# Mutating a minibinder against the Holliday junction helicase RuvB

The site on this target, a bacterial Holliday junction DNA helicase RuvB C-terminal domain-containing protein, mixes two kinds of chemistry. Its helices present leucine, isoleucine and alanine among lysines and arginines, whose long nonpolar stems end in positive charges. A binder must therefore cover a greasy surface while leaving those charges access to water or a polar partner. All structures and binding effects described here were computed, not measured.

Target sequence: NNEELALILQKAALKLNKNCEEKAALEIAKRSRSTPRIALRLLKRVRDFADVNDEENISLVRAYEALNSLGVNERGFDSMDLRYLELLTSAKGKAMGLASIAAALSEDENTVEDVIEPYLLANGYIERTAKGRIAS

Starting 70-residue minibinder: DRRRFKRIAIRYLIQGVREALESDDVDEALDALFDLFFILFDDDDDDFFDDDDEVDQLFDKVYELWKSKQ

Backbone model:
């Protein structure tokens, strides 16, 4: 299953001289549809992307960015999703309110709530709580 | 020559995975398997990707061994 494959990916990342965060490994596994050959290929490509940015860790944000970049030729991808996730990741588990997020992104609250957030919610990258939005 | 050396390395790594499986050494089997997959993916100039069923079967065997020890 994806959880077992993610554990294998974390072990494999060490061979590539990277520390792959648990959530990042799980995302790679999900994108590979539990196919180990595909997962290892994607991991190596994500490692290449991390190397271009001089990073030793593969974070969820970086993995998401790398995987979407690899898929750009099939469909367009909006960098606003990455900026959104980076805001919540830097909050380190503290909730951020919709107004604060919208201001940080220089977007209308309606755009954030109705256009950007649905994809992130559906895929489990964020949660809406009584105190605001948090990274999952 | 480069393709010949890569082919020799792949054969050697395949044998290494088999030997680790025979000795039930899951850590060694995983290590050799990762080296095998990463050498298979390492060459931008070759288009020999992903058509060796033996490599996929070796992964399945190592994966089963790893699961049995969890």
């Amino acid at each position: 299953n994806n959880e077992e494959l993610a554990l294998i990916l974390q072990k494999a990342a060490l061979k590539l001289n990277k520390n792959c965060e648990e959530k990042a490994a799980l995302e790679i596994a999900k994108r590979s549809r539990s196919t180990p050959r595909i997962a290892l290929r994607l991991l190596k490509r994500v490692r290449d992307f991390a190397d271009v940015n001089d990073e030793e860790n593969i974070s969820l944000v970086r993995a998401y960015e790398a995987l979407n970049s690899l898929g750009v030729n099939e469909r367009g991808f909006d960098s606003m999703d990455l900026r959104y996730l980076e805001l919540l990741t830097s909050a380190k588990g503290k909730a951020m309110g919709l107004a604060s997020i919208a201001a940080a992104l220089s977007e209308d609250e309606n755009t954030v709530e109705d256009v950007i957030e649905p994809y992130l919610l559906a895929n489990g990258y964020i949660e809406r709580t009584a105190k605001g939005r948090i990274a999952s | 020559d480069r393709r010949r050396f890569k082919r020799i390395a792949i054969r050697y790594l395949i044998q290494g995975v088999r030997e680790a499986l025979e000795s039930d050494d899951v850590d060694e089997a995983l290590d050799a398997l990762f080296d095998l997959f990463f050498i298979l993916f390492d060459d931008d100039d070759d288009d020999f990707f992903d058509d060796d069923d033996e490599v996929d079967q070796l992964f399945d065997k190592v994966y089963e061994l790893w699961k049995s020890k969890q």

In the starting model, the binder's helix 2 laid F34, F37, F38 and F41 against the target, while helix 3 contributed F59, Y63 and W66. Binder aspartates paired with target K15, R37 and K44. Each step was made on, and compared with, the template, meaning the best design up to that point. Mutations always refer to the binder.

## Step 1: D31V+F41W

D31V+F41W scored below the template, and the variant could not be placed reliably on the target. In helix 2, D31 had formed a salt bridge with target K15, and F41 had rested on target L40 and R41. Valine offers lysine no polar partner, and tryptophan needs more room than phenylalanine; either could have been responsible.

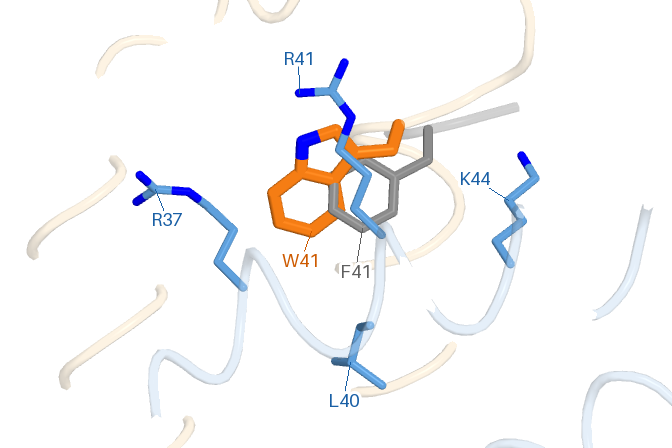
F41W near target R37, L40, R41 and K44, with the old side chain gray, the new one orange and target residues blue. Here and below, any dashes link polar atoms that lie close in one sampled model; the text counts only contacts that most of the models share.

## Step 2: F38Y+D50M

With F38Y+D50M, predicted affinity fell sharply. No dependable binding mode emerged. Binder F38 had lain against target L16 and K44, whereas D50 in helix 3 had no lasting contact. This points tentatively to tyrosine's hydroxyl, which may be costly to bury beside a leucine.

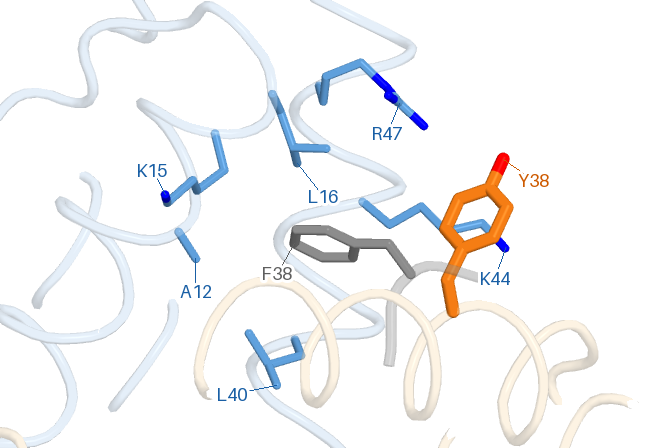
F38Y among target A12, L16, L40 and K44.

## Step 3: D35S+F38T

D35S+F38T was expected to reduce affinity greatly, and the placement of the binder became uncertain. The pair removed both the charge that D35 offered target K15 and the ring covering target L16 and K44. Such short polar replacements probably left that patch poorly filled.

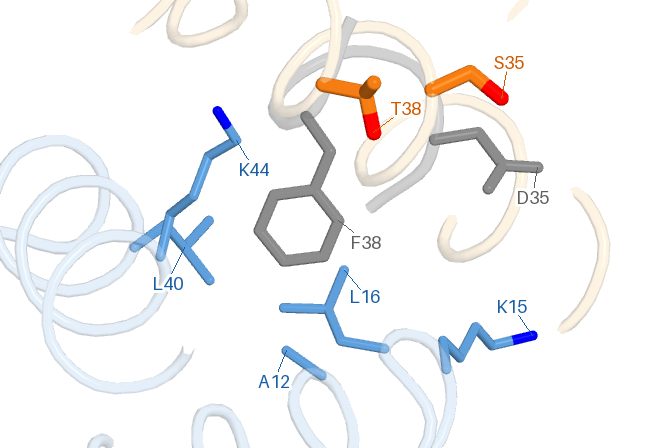
F38T and D35S beside target K15, L16 and K44.

## Step 4: D51H+D56Q+Y63R

The helix 3 combination D51H+D56Q+Y63R scored far below the template. It yielded no trustworthy complex. Binder D56 had been paired with target R37, and Y63 had hydrogen-bonded to target E4 while covering I8; D51 made no regular contact. Neutralizing the aspartate and bringing a charge near the isoleucine were both plausible liabilities.

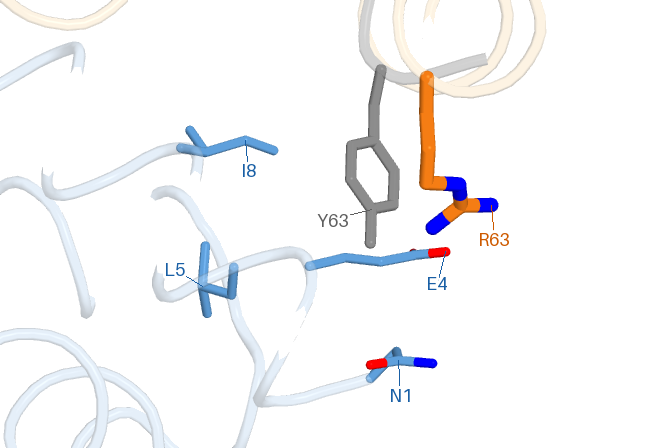
Y63R with target N1, E4, L5 and I8.

## Step 5: D50E+D56P+K67R

Predicted affinity fell with D50E+D56P+K67R. Binder R67 formed a salt bridge to target E4, which the lysine had only grazed, and E50 stayed out of contact. P56 still touched target R37 but could not pair with its charge, and proline tends to disturb helices. Binder F41 also lost target L40, and Y63 lost its hydrogen bond to target E4. These losses apparently outweighed the new bridge.

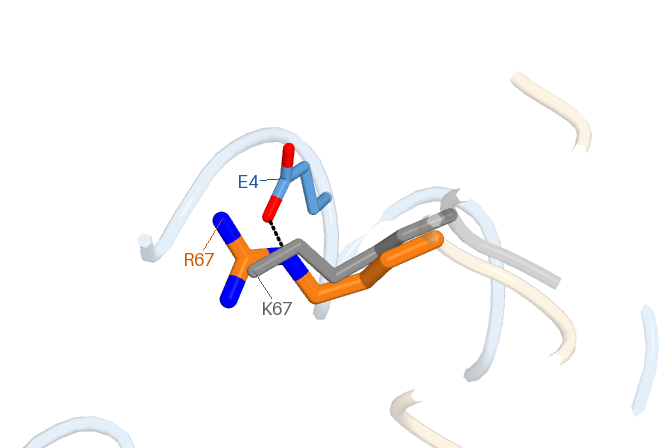
K67R next to target E4.

## Step 6: F34R+F41W

F34R+F41W brought a steep fall in predicted affinity, leaving no credible docked arrangement. Binder F34 had sat at the center of the site, against target I8, K11, A12, K15 and L40. Arginine would put a positive charge among nonpolar groups and close to two lysines, a likely mismatch, although F41W may have shared the blame.

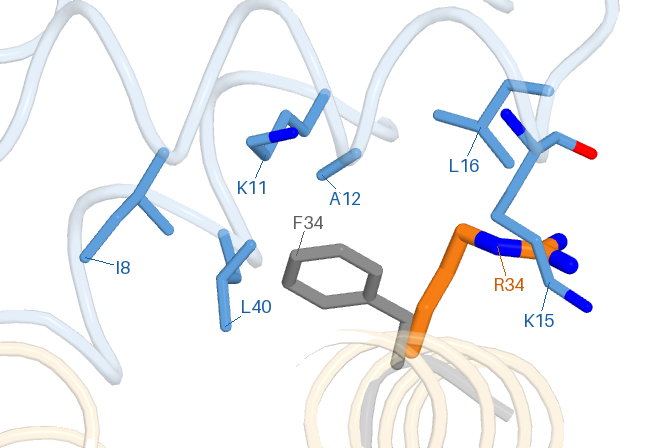
F34R, with the variant overlaid on the earlier pose, amid target I8, K11, A12, K15 and L40.

## Step 7: L30F+D31S

L30F+D31S scored above the template and replaced it. In helix 2, L30 had only brushed target K11, whereas F30 lay against both I8 and K11. S31 exchanged the salt bridge to target K15 for a hydrogen bond, and binder F59 and Y63 gained contact with target I8 and E4, respectively. Wider nonpolar coverage may explain the gain, though the mutations were not tested separately. Evidently the charge at position 31 was dispensable in this setting.

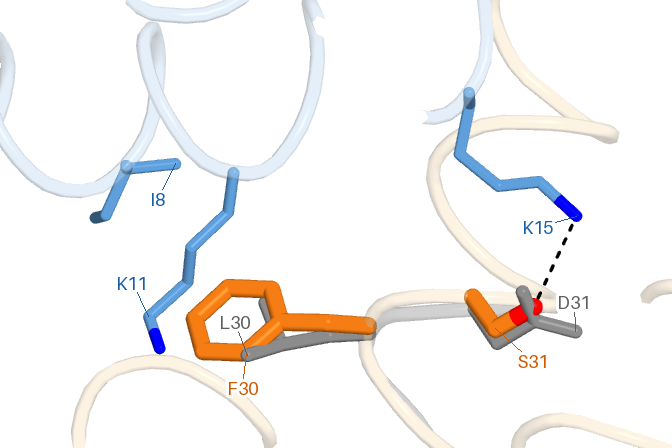
L30F and D31S facing target I8, K11 and K15.

## Step 8: R4P+F37Y

R4P+F37Y left predicted affinity essentially unchanged, and the template was retained. Binder position 4, in helix 1, made no sustained contact before or after. Binder Y37 leaned on target R37 and L40 just as the phenylalanine had, suggesting that this position had room for a hydroxyl.

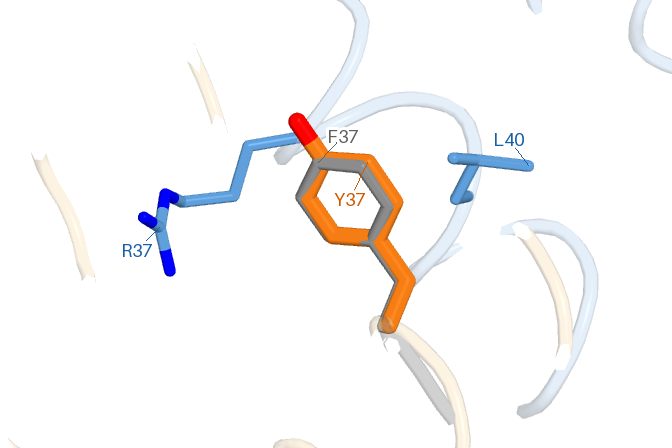
F37Y against target R37 and L40.

## Step 9: F34Y+F41V

For F34Y+F41V, predicted affinity dropped heavily. The model settled on no convincing orientation. Tyrosine added a polar group to the ring nestled among target I8, A12 and L40, while valine removed the ring spanning target R37, L40 and R41. Either change could have spoiled the fit.

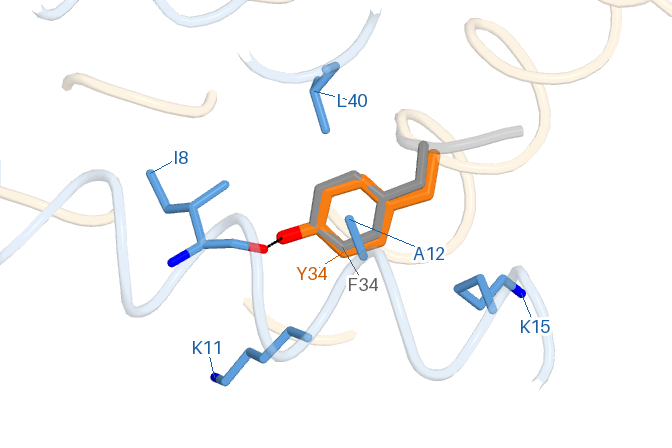
F34Y surrounded by target I8, K11, A12, K15 and L40.

## Step 10: F34I+D46E+K67R

F34I+D46E+K67R scored well below the template, by a large margin, and its binding mode was unresolved. Binder D46 had no stable contact, and K67R had been compatible with a bound complex in step 5, so F34I was the main suspect. Isoleucine is nonpolar, but its shorter, branched shape may not reach across from target I8 to L40.

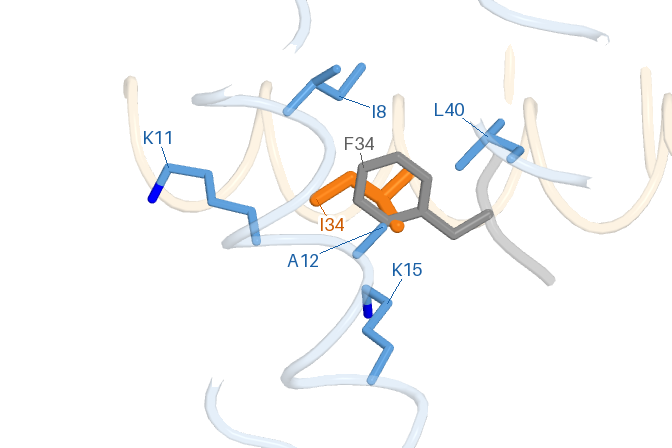
F34I near target I8, K11, A12, K15 and L40.

## Step 11: D35E+D46S+Y63M

D35E+D46S+Y63M was expected to reduce affinity. Binder E35 kept the salt bridge to target K15 and added side-chain packing, while S46 remained out of contact. M63 still covered target I8 but gave up the tyrosine's hydrogen bond and packing with E4, and binder W66 lost touch with E4 too. The weakened hold on this glutamate was the likeliest cause.

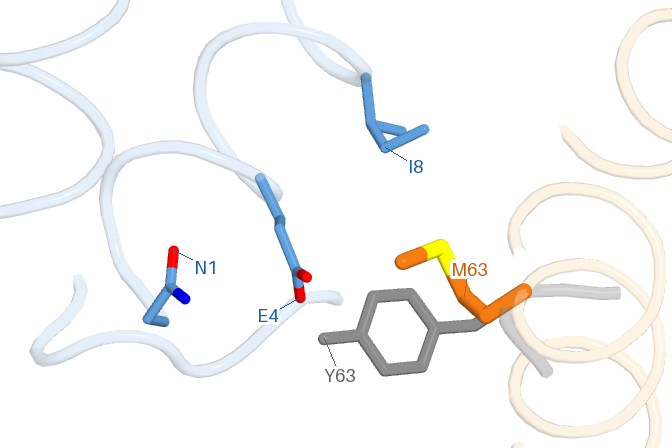
Y63M alongside target N1, E4 and I8.

## Step 12: D51F+K67R

Predicted affinity rose with D51F+K67R, and this design became the template. Binder R67 again turned a glancing contact with target E4 into a salt bridge, as suits arginine's reach and broad charged head. This time the aspartate at binder position 56 was intact. F51 had no persistent target contact, so the bridge was the visible explanation, though an indirect contribution from D51F remained possible.

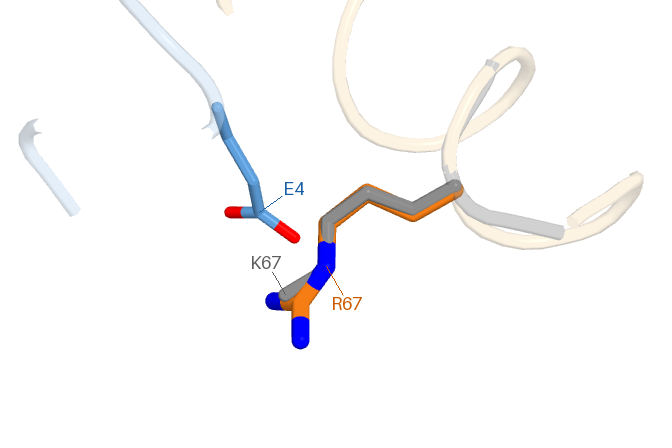
K67R and target E4, with the old binder overlaid on the new pose.

## Step 13: D44Y+D46Y+D56E

D44Y+D46Y+D56E scored far below the new template. Binder positions 44, in a loop, and 46, in helix 3, made no lasting contact as either aspartate or tyrosine. E56 kept its charge yet lost the salt bridge, only skimming target R37, which suggests that side-chain length mattered. The contacts may not explain the whole drop; the binder also lost two negative charges, which could matter against a basic site.

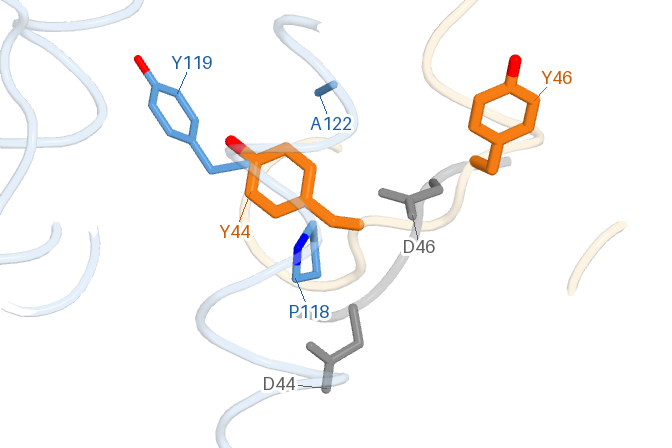
D44Y and D46Y with target P118, Y119 and A122, the old binder overlaid on the new pose.

## Step 14: F34Y+F41S

A large reduction in affinity was expected from F34Y+F41S. No reliable complex was obtained. Binder F41 now reached target R37, L40, R41 and K44, a surface that serine is too small to cover. As in step 9, the effect could not be separated from that of the hydroxyl added at position 34.

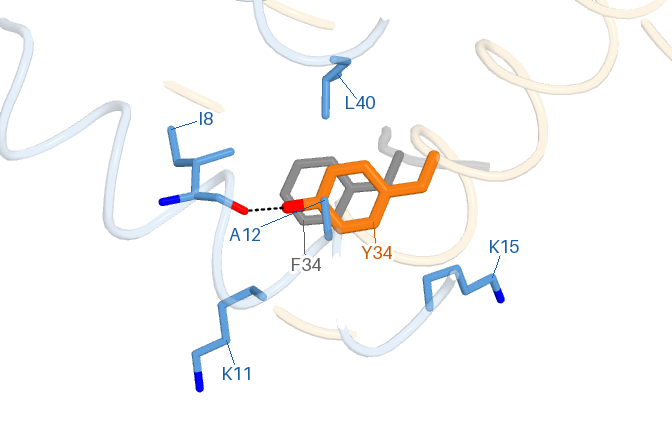
F34Y within reach of target I8, K11, A12, K15 and L40.

## Step 15: F34V+F49Q

With F34V+F49Q, predicted affinity fell markedly. Binder V34 retained target K11, A12 and K15 but lost I8 and L40, while Q49, in helix 3, came to graze target R37. The binder shifted: its L33 and F37 moved onto target I8, and F30 slid from I8 to L7. Its F37 and F41 also let go of target R37 and R41, respectively. The large ring at position 34 seemed to have held the helix in register.

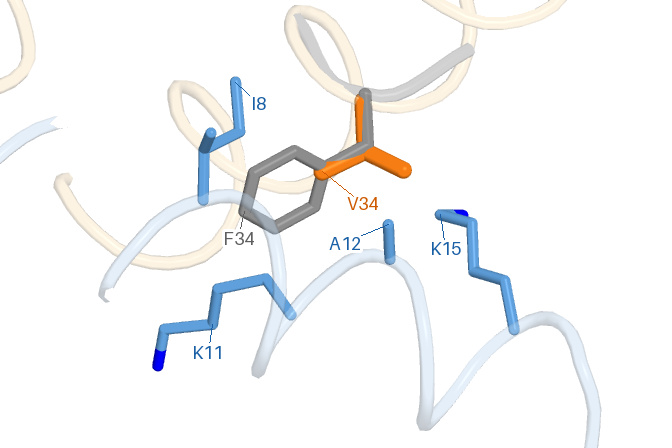
F34V with target I8, K11, A12 and K15, the old binder overlaid on the new pose.

## Step 16: F37Y+F49E+D52L

F37Y+F49E+D52L scored above the template and was carried forward. Binder Y37 preserved the contacts with target R37 and L40, and E49 lightly touched that arginine. In the outgoing template, D52 had engaged the same arginine through packing, a salt bridge and a backbone hydrogen bond; L52 kept only the packing. However, binder D53 took up a salt bridge to it, and D56 added packing against it. Binder Y63 gained a hydrogen bond to the backbone of target N1, while F30 lost target K11. Since F37Y had appeared neutral in step 8, the rearrangement around the arginine was a plausible source of the gain.

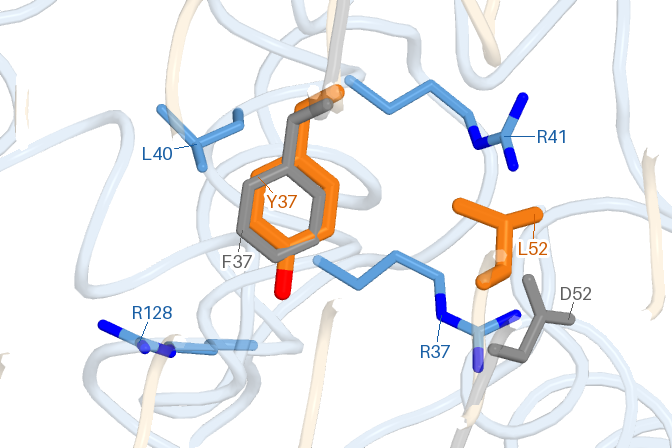
F37Y and D52L around target R37, L40 and R41.

## Step 17: D35G+F41Y

D35G+F41Y was expected to reduce affinity severely. Glycine, which also favors helices poorly, abolished the salt bridge from position 35 to target K15. Binder Y41 hydrogen-bonded to the backbone of target R37 and stayed against R37 and R41, but left L40 and K44. Binder Y63 lost its bond to target N1. The new hydrogen bond apparently did not repay these losses.

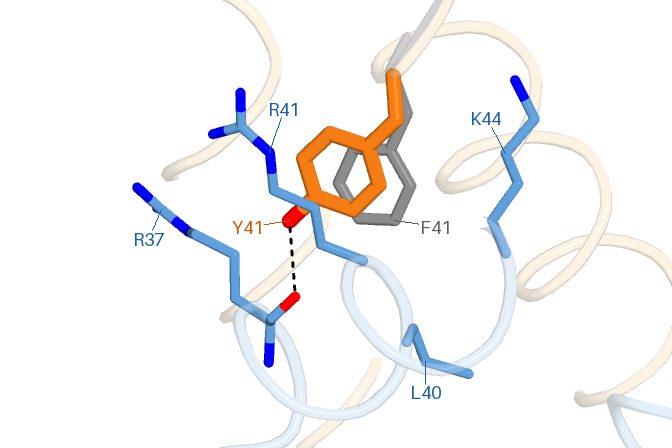
F41Y beside target R37, L40, R41 and K44.

## Step 18: F34Y+D56T

F34Y+D56T scored far below the template, with no well-defined placement on the target. Threonine could not reproduce the salt bridge from binder D56 to target R37, and tyrosine again brought a hydroxyl into the central nonpolar patch. Every F34Y variant fared badly, though each also altered another contacting residue.

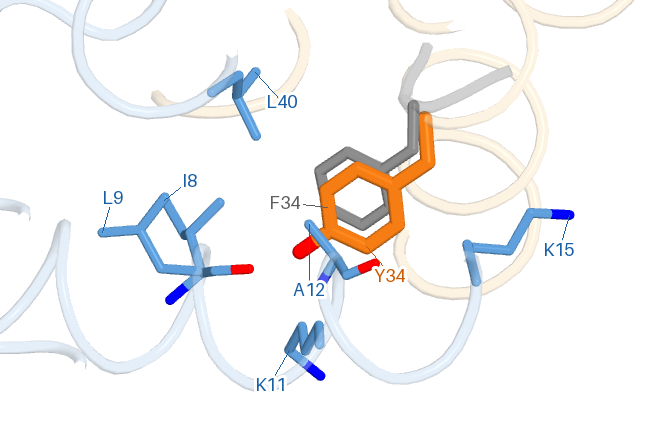
F34Y, with the variant overlaid on the earlier pose, among target I8, K11, A12, K15 and L40.

## The resulting design and what the site favors

The best design was that of step 16, which differed from the start by L30F+D31S+F37Y+F49E+D51F+D52L+K67R. It scored far above the starting binder, and its interface was predicted with confidence.

Final sequence: DRRRFKRIAIRYLIQGVREALESDDVDEAFSALFDLYFILFDDDDDDFEDFLDEVDQLFDKVYELWRSKQ

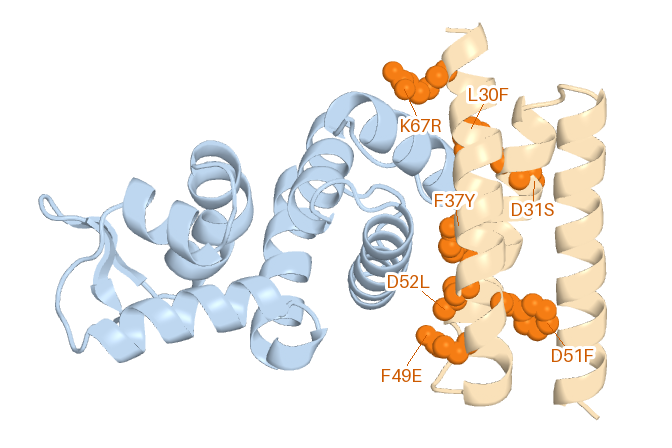
The final complex, with the target pale blue, the binder pale orange and side chains differing from the start as orange spheres.

The predictions favored a core of phenylalanines on binder helix 2: F34 over target I8, A12 and L40; F38 over target A12, L16, L40 and K44; and F41 across target R37, L40, R41 and K44. Every variant that changed one of these lost ground, although always alongside another mutation. Binder position 37 accepted phenylalanine or tyrosine, and F30, F59, Y63 and W66 enclosed target I8.

Around that core, the models favored matched polar partners. Binder S31 and D35 met target K15, D42 met target K44, and D53 and D56 paired with target R37, with L52 resting against it. Target E4 was served by the hydroxyl of binder Y63 and the charge of R67.

The computed results argued against shrinking, enlarging or adding polarity to the core phenylalanines, against replacing binder D56 even with glutamate, and against giving up Y63 or the acid at position 35.